Designing a minibinder for a helix-turn-helix protein

How can a small protein hold a surface made of a strand, a helical face and acidic loops? Backbone polar groups need hydrogen-bond partners, nonpolar side chains need cover, and charged groups compete with water. The target here is a helix-turn-helix protein from the Rhizobium/Agrobacterium group, and the binder has 64 residues. All structures and binding effects described here are computed; none is measured.

Target sequence: MITAAQIRGARAMIGLSLEELSTASNLPVSAVAAVETEDAAPASNIVHALKAALEAHGIVFLASGNLDAGGPGIRLKLRDDEDDGIRPENLNSTNDD

Starting binder: SSLKRVTIVYEGGILRVRVGDFRIEAETTSKKRIRRILRFVRELLRDQPNYEIDFPGIELKLLQ

In silico complex, binder last:
Amino acid sequence: MITAAQIRGARAMIGLSLEELSTASNLPVSAVAAVETEDAAPASNIVHALKAALEAHGIVFLASGNLDAGGPGIRLKLRDDEDDGIRPENLNSTNDD
Amino acid sequence: SSLKRVTIVYEGGILRVRVGDFRIEAETTSKKRIRRILRFVRELLRDQPNYEIDFPGIELKLLQ
Repeated sequence: MITAAQIRGARAMIGLSLEELSTASNLPVSAVAAVETEDAAPASNIVHALKAALEAHGIVFLASGNLDAGGPGIRLKLRDDEDDGIRPENLNSTNDD
Repeated sequence: SSLKRVTIVYEGGILRVRVGDFRIEAETTSKKRIRRILRFVRELLRDQPNYEIDFPGIELKLLQ
């Protein structure tokens, strides 16, 4: 089962806003936010939609114990050669992008 | 005991982080993405008073 931490981490790695992930997963923003804050156990259809959207952006969810001896995790494959964070005009305003 | 070991290594264009059993791997040269990942790691550790960081020193200069 994919955890809230895996979902939050995956979104952070990609650099999607909650609204962008909402669009990509075809879920309300409130549903995405609720999964990430662990307010309640999410429905399986919500988790599956988030997983599919994040995988489409290059995320590999590492399941506990099956392929590696380690625990759960996330990996981002190099899908985009983005140069999105490092420009002179963006130095001061890019802390939370 | 609830001590969590944290390791952060950036080498060969790959960021590898462990927080206890949790693993993060990112093939990236984007400083912004690395910063977002490290911010997420700090959030995971916010409630963990006992942790050990093995940090080899990632020095990413922002281009001017």

At the start, the binder's third strand pairs with the target around Ile74, while its helix lies against target residues Arg8 to Gly15. Each design mutates the running best and is compared with it. Residues belong to the binder unless marked as the target's.

1. Problem: What happens with Glu25Arg in the third strand, Arg33Tyr and Arg36Phe in the helix, and Leu62Ala in a loop? Solution: Predicted affinity falls sharply, and no reliable binding arrangement emerges. Glu25 had formed a salt bridge with target Arg75, which an arginine would probably repel. Arg33 and Arg36 had hydrogen-bonded to the target backbone around Met13, which aromatic rings are ill suited to do. Leu62 had no lasting contact. The blame cannot be divided.

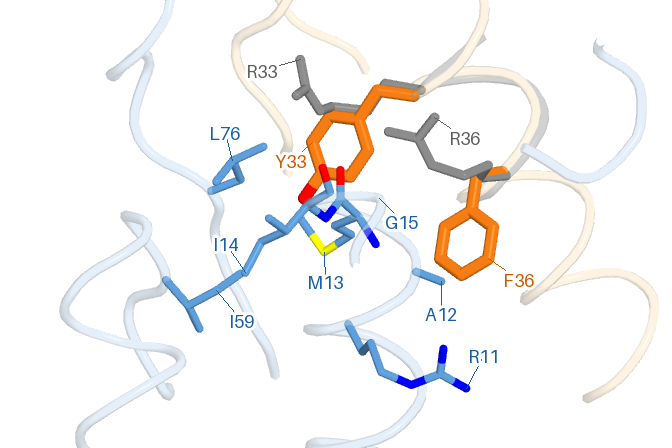
Arg33Tyr and Arg36Phe laid onto the earlier pose near target Ala12, Met13 and Leu76, with old side chains gray, new ones orange and target residues blue. These views use one predicted model apiece and draw its polar contacts as dashes; the description keeps to bonds found in a majority of the models.

2. Problem: How does the binder respond to Asp21Glu, Arg23Phe, Arg33Ile and Phe40Tyr? Solution: The set is predicted to destabilize the complex greatly, leaving the binder's placement uncertain. Loop residue Asp21 and strand residue Arg23 had bonded through their backbones, and helix residue Phe40 had rested on target Arg8 and Gly9. Isoleucine cannot reproduce Arg33's hydrogen bond or its salt bridge to target Glu82, one possible cause among several.

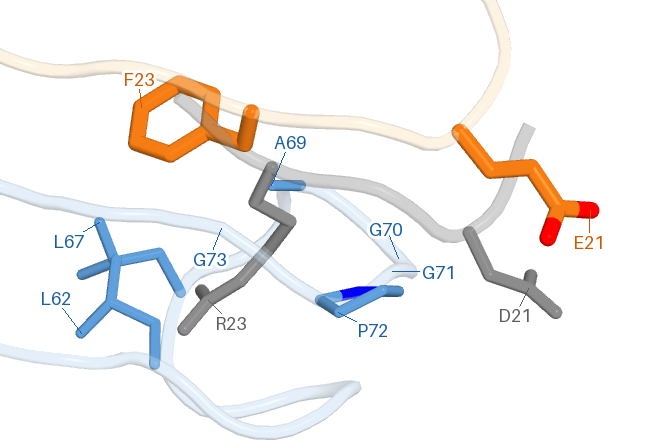
Arg23Phe and Asp21Glu beside target Leu62, Gly71 and Pro72.

3. Problem: What does Phe40Asn do alone? Solution: Predicted affinity falls steeply. Instead of covering target Arg8 and Gly9, the asparagine contacts target Ala12 and Met13, hydrogen-bonding to the former's backbone. The binder shifts, and Arg33 loses its hold on target Met13. Glycine leaves the helix surface exposed, and a broad ring probably covers it better than a small amide.

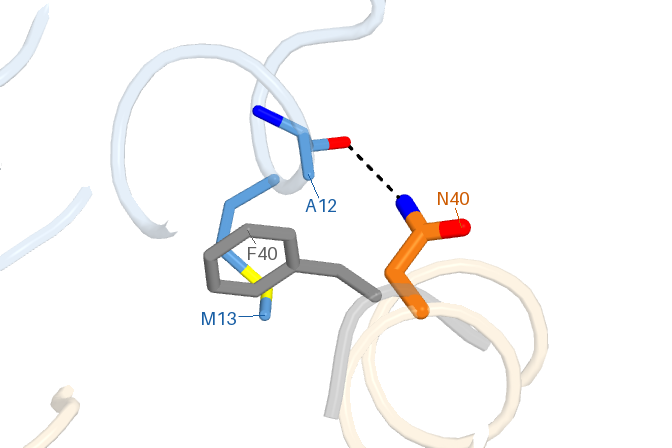
Phe40Asn near target Ala12 and Met13, with the old binder laid onto the new pose.

4. Problem: What follows from Lys4Val in the first strand? Solution: Predicted affinity rises, and this becomes the running best. Neither side chain keeps contact with the target, so the interface offers no explanation. Valine favors strands and may steady the binder's fold.

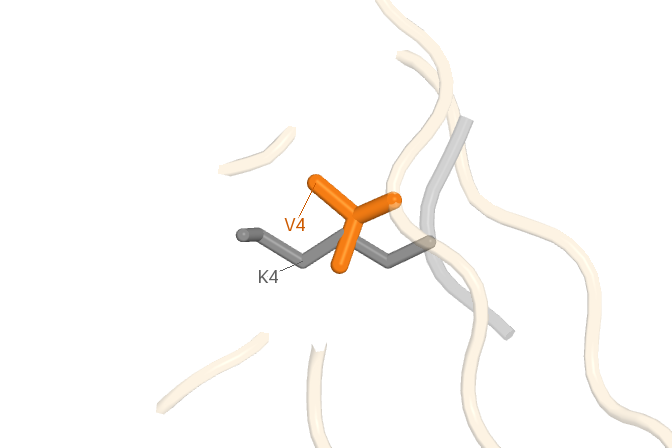
Lys4Val, with no target residue close enough to draw.

5. Problem: What is the effect of Gly13Asp in a loop? Solution: Predicted affinity holds about level. Neither residue finds a steady partner on the target. Arg33 no longer sits close to the like-charged target Arg79, but without evident benefit, and the mutation is not kept.

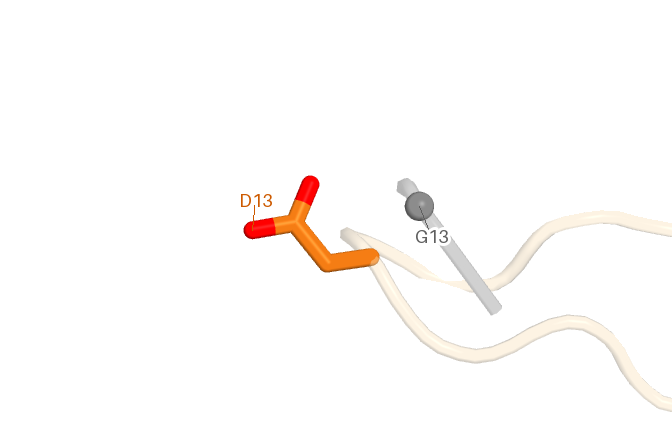
Gly13Asp, with the old binder laid onto the new pose and no target residue near enough to show.

6. Problem: How do the helix mutations Lys32Gln and Arg33His fare? Solution: They are predicted to destabilize the complex. Position 32 has no steady contact either way. His33 still touches target Leu76 but lacks arginine's packing on target Met13 and its hydrogen bonds to the backbone there. Arg36 also loses its hydrogen bonds to the target backbone. Histidine may be too short to serve here.

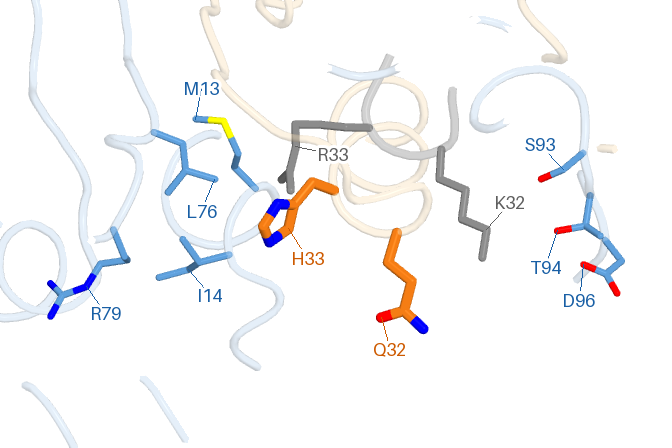
Arg33His and Lys32Gln near target Met13, Ile14, Leu76 and Arg79.

7. Problem: What if Gly13Asp is combined with Pro56Glu in the fourth strand? Solution: The pair is predicted to stabilize the complex and joins Val4 in the running best. Asp13 now forms salt bridges with target Arg79 and Arg87. Glu27 also pairs with target Arg79, giving up its backbone bond to target Leu76. Position 56 stays out of contact, yet Asp13 alone made no difference, so Glu56 appears to help indirectly, perhaps by restoring a backbone NH to its strand.

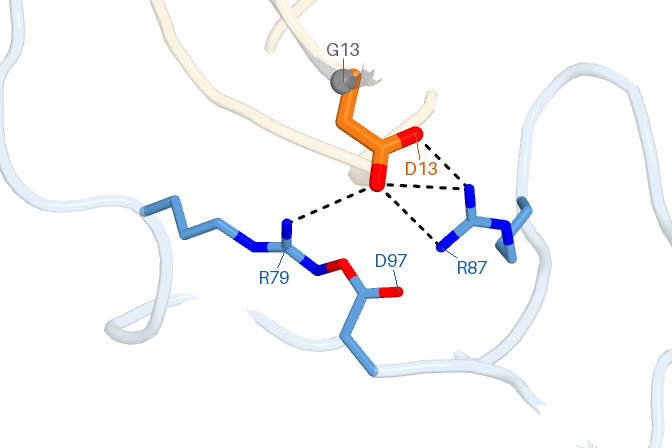
Gly13Asp beside target Arg79 and Arg87, with the old binder laid onto the new pose.

8. Problem: What does the charge reversal Arg46Glu in the helix do? Solution: Predicted affinity falls. Neither residue has a steady target contact, but Arg23 loses contacts with target Gly70 and Gly71, and Glu25 loses its salt bridge to target Arg75. How the mutation would cause this is unclear.

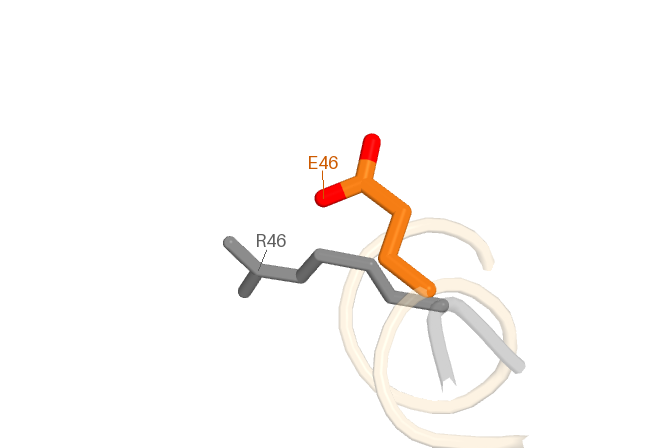
Arg46Glu, with no target residue within drawing range.

9. Problem: And Arg46Glu together with Leu3Pro, near the N-terminus? Solution: Here predicted affinity falls a long way. Both positions remain off the interface, while Tyr10 leaves target Pro88 and Glu27 parts from target Arg79. Comparison with design 8 suggests that Pro3 adds a cost, possibly by constraining the backbone ahead of the first strand.

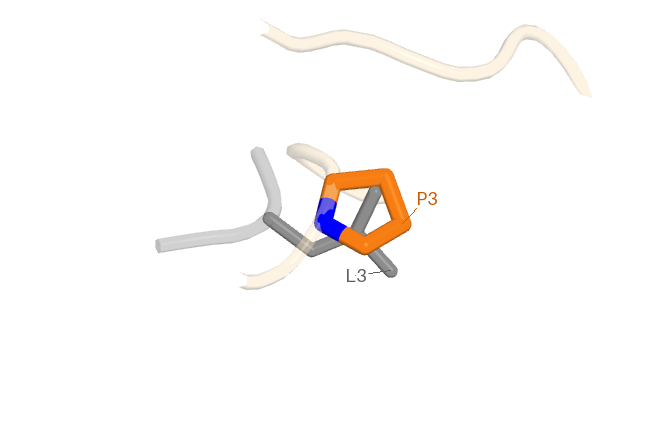
Leu3Pro, with no target residue close enough to appear.

10. Problem: What comes of the strand mutations Arg5Asn, Glu27Pro and Phe55Tyr, plus Leu60Pro in a loop? Solution: Predicted affinity rises, and all four enter the running best. Only position 27 touches the target, trading a salt bridge with target Arg79 for packing against target Leu76 and Leu78. Proline's nonpolar ring plausibly suits these leucines, though its contribution is not isolated. Lys31 and Lys32 lose backbone bonds to target Asp84.

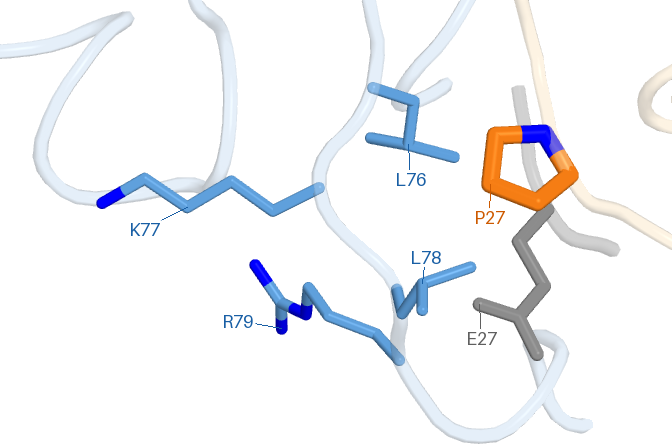
Glu27Pro beside target Leu76, Leu78 and Arg79.

11. Problem: How do Arg18Gln in the second strand, Arg36Ser in the helix, and the loop mutations Ile58Leu and Glu59Ser compare? Solution: Together they are predicted to destabilize the complex. Ser36 keeps a hydrogen bond to target Ala12 but loses the bond to target Met13 and the packing on target Ala12 and Gly15. Position 59 leaves target Ser93, position 18 loses a faint contact, and position 58 has none. Serine's short reach at position 36 may contribute.

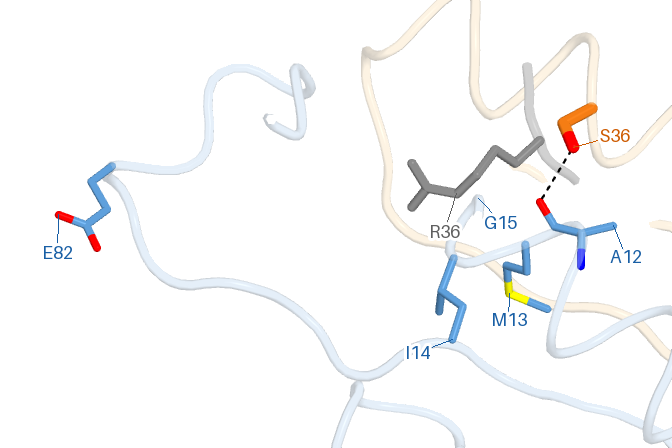
Arg36Ser near target Ala12, Met13 and Gly15.

12. Problem: What do Lys31Ala in the helix and Ile58Ala in a loop do? Solution: Predicted affinity falls. Lys31 had only grazed target Asp84 and Asp96. Ala31 gains a backbone bond to target Asp84, Ala58 brushes target Glu89, and Arg33 gains a salt bridge to target Asp80. These contacts do not explain the decline; lost positive charge or weaker packing within the binder might.

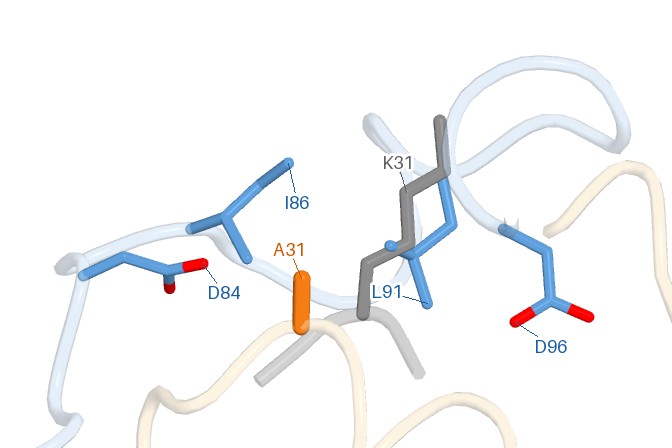
Lys31Ala near target Asp84, Ile86 and Asp96.

13. Problem: What about Glu52Val in the fourth strand? Solution: Predicted affinity is essentially unchanged, and the running best stands. Position 52 stays off the interface, and a new salt bridge from Arg33 to target Asp81 brings no clear gain.

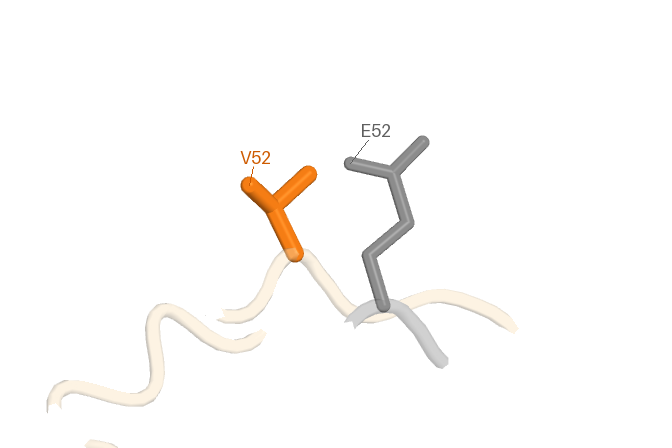
Glu52Val, with no target residue near enough to draw.

14. Problem: What results from Tyr10His in the first strand and Ser30Thr in a loop? Solution: The pair is predicted to destabilize the complex. Position 10 loses a glancing contact with target Leu91, while Thr30 leans on target Asp84, which serine had only skimmed. Arg36 loses its hydrogen bond to target Met13, which may matter more than either local change.

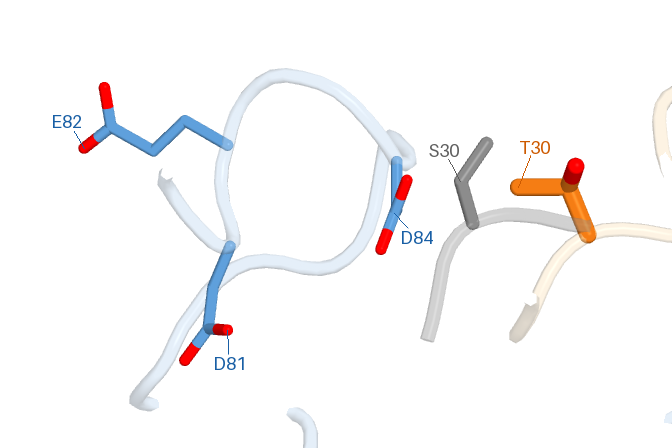
Ser30Thr beside target Asp81, Glu82 and Asp84.

15. Problem: How does Arg46Glu behave in the current running best? Solution: Predicted affinity stays about the same, and the mutation is not kept. Position 46 again makes no steady contact. The penalty in design 8 therefore seems to depend on the surrounding sequence.

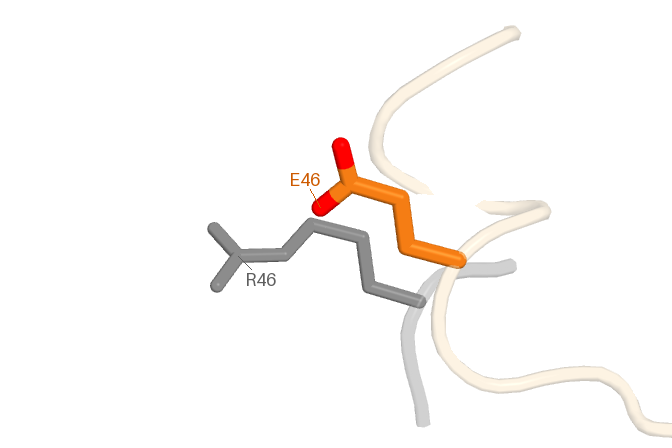
Arg46Glu, with no target residue close enough to show.

16. Problem: What happens with Leu3Pro, Phe22Trp in the third strand, and Lys32Ala and Arg39Ala in the helix? Solution: Predicted affinity falls heavily. Trp22 keeps phenylalanine's contacts with target Ala5, Gln6, Gly73 and Ile74 and adds target Pro72. Position 32 touches the target only lightly, positions 3 and 39 have no steady contact, and Arg33 gains salt bridges. The contacts leave the loss unexplained, and with Pro3 already suspect, tryptophan cannot be singled out.

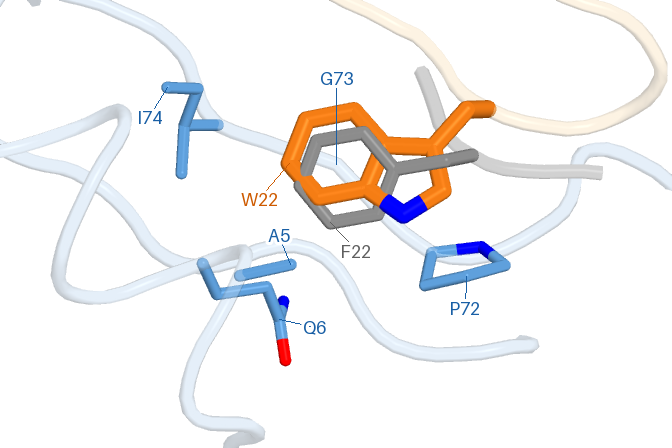
Phe22Trp among target Ala5, Gln6, Pro72, Gly73 and Ile74.

17. Problem: What follows from Phe22Asn, Glu25Met, Arg36Ile and Glu59Lys? Solution: They are predicted to destabilize the complex severely, and no dependable pose is found. The mutations remove the ring against target Ala5 and Ile74, the acid beside target Arg75, the hydrogen-bond donor to target Ala12 and Met13, and the glutamate against target Ser93. Any of these losses could contribute.

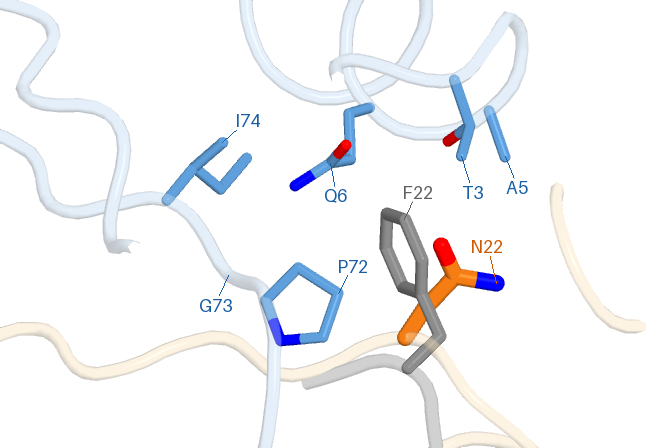
Phe22Asn near target Ala5, Gln6 and Ile74.

The best overall is design 10, carrying Lys4Val, Arg5Asn, Gly13Asp, Glu27Pro, Phe55Tyr, Pro56Glu and Leu60Pro. Its predicted affinity is far above the starting binder's, and its interface is modelled with confidence.

Final binder: SSLVNVTIVYEGDILRVRVGDFRIEAPTTSKKRIRRILRFVRELLRDQPNYEIDYEGIEPKLLQ

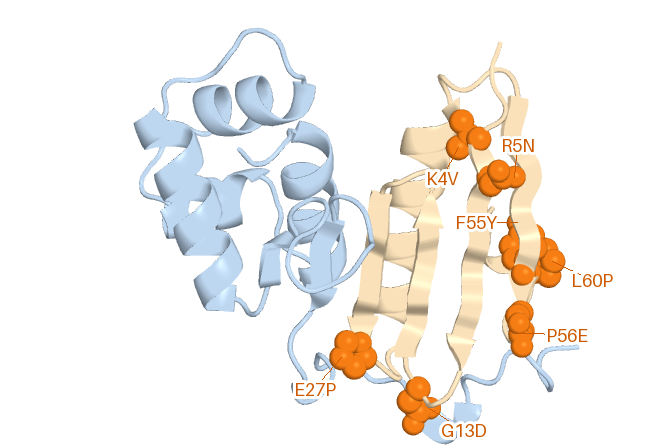
The final complex, with the target pale blue, the binder pale orange, and side chains that differ from the start as orange spheres.

For this target, the predictions favor a strand whose backbone at Arg23 and Glu25 pairs with target Pro72, Ile74 and Leu76. Nonpolar side chains accompany it: Phe22 and Ile24 on target Ile74, and Pro27 on target Leu76 and Leu78. Arg23 also reaches target Asp68, and Glu25 lies against target Arg75. On the helix, they favor long hydrogen-bond donors at Arg33 and Arg36 for the target backbone around Met13, nonpolar Ile37 on that methionine, and a broad ring at Phe40 over target Arg8 and Gly9.

The predictions disfavor a small polar residue at position 40 and proline at position 3. Every design replacing Phe22, Glu25, Arg33 or Arg36 also fares worse, though always alongside other mutations. Extra salt bridges to the target's acidic loop bring no dependable predicted gain, whereas positions off the interface, such as 4 and 56, can matter.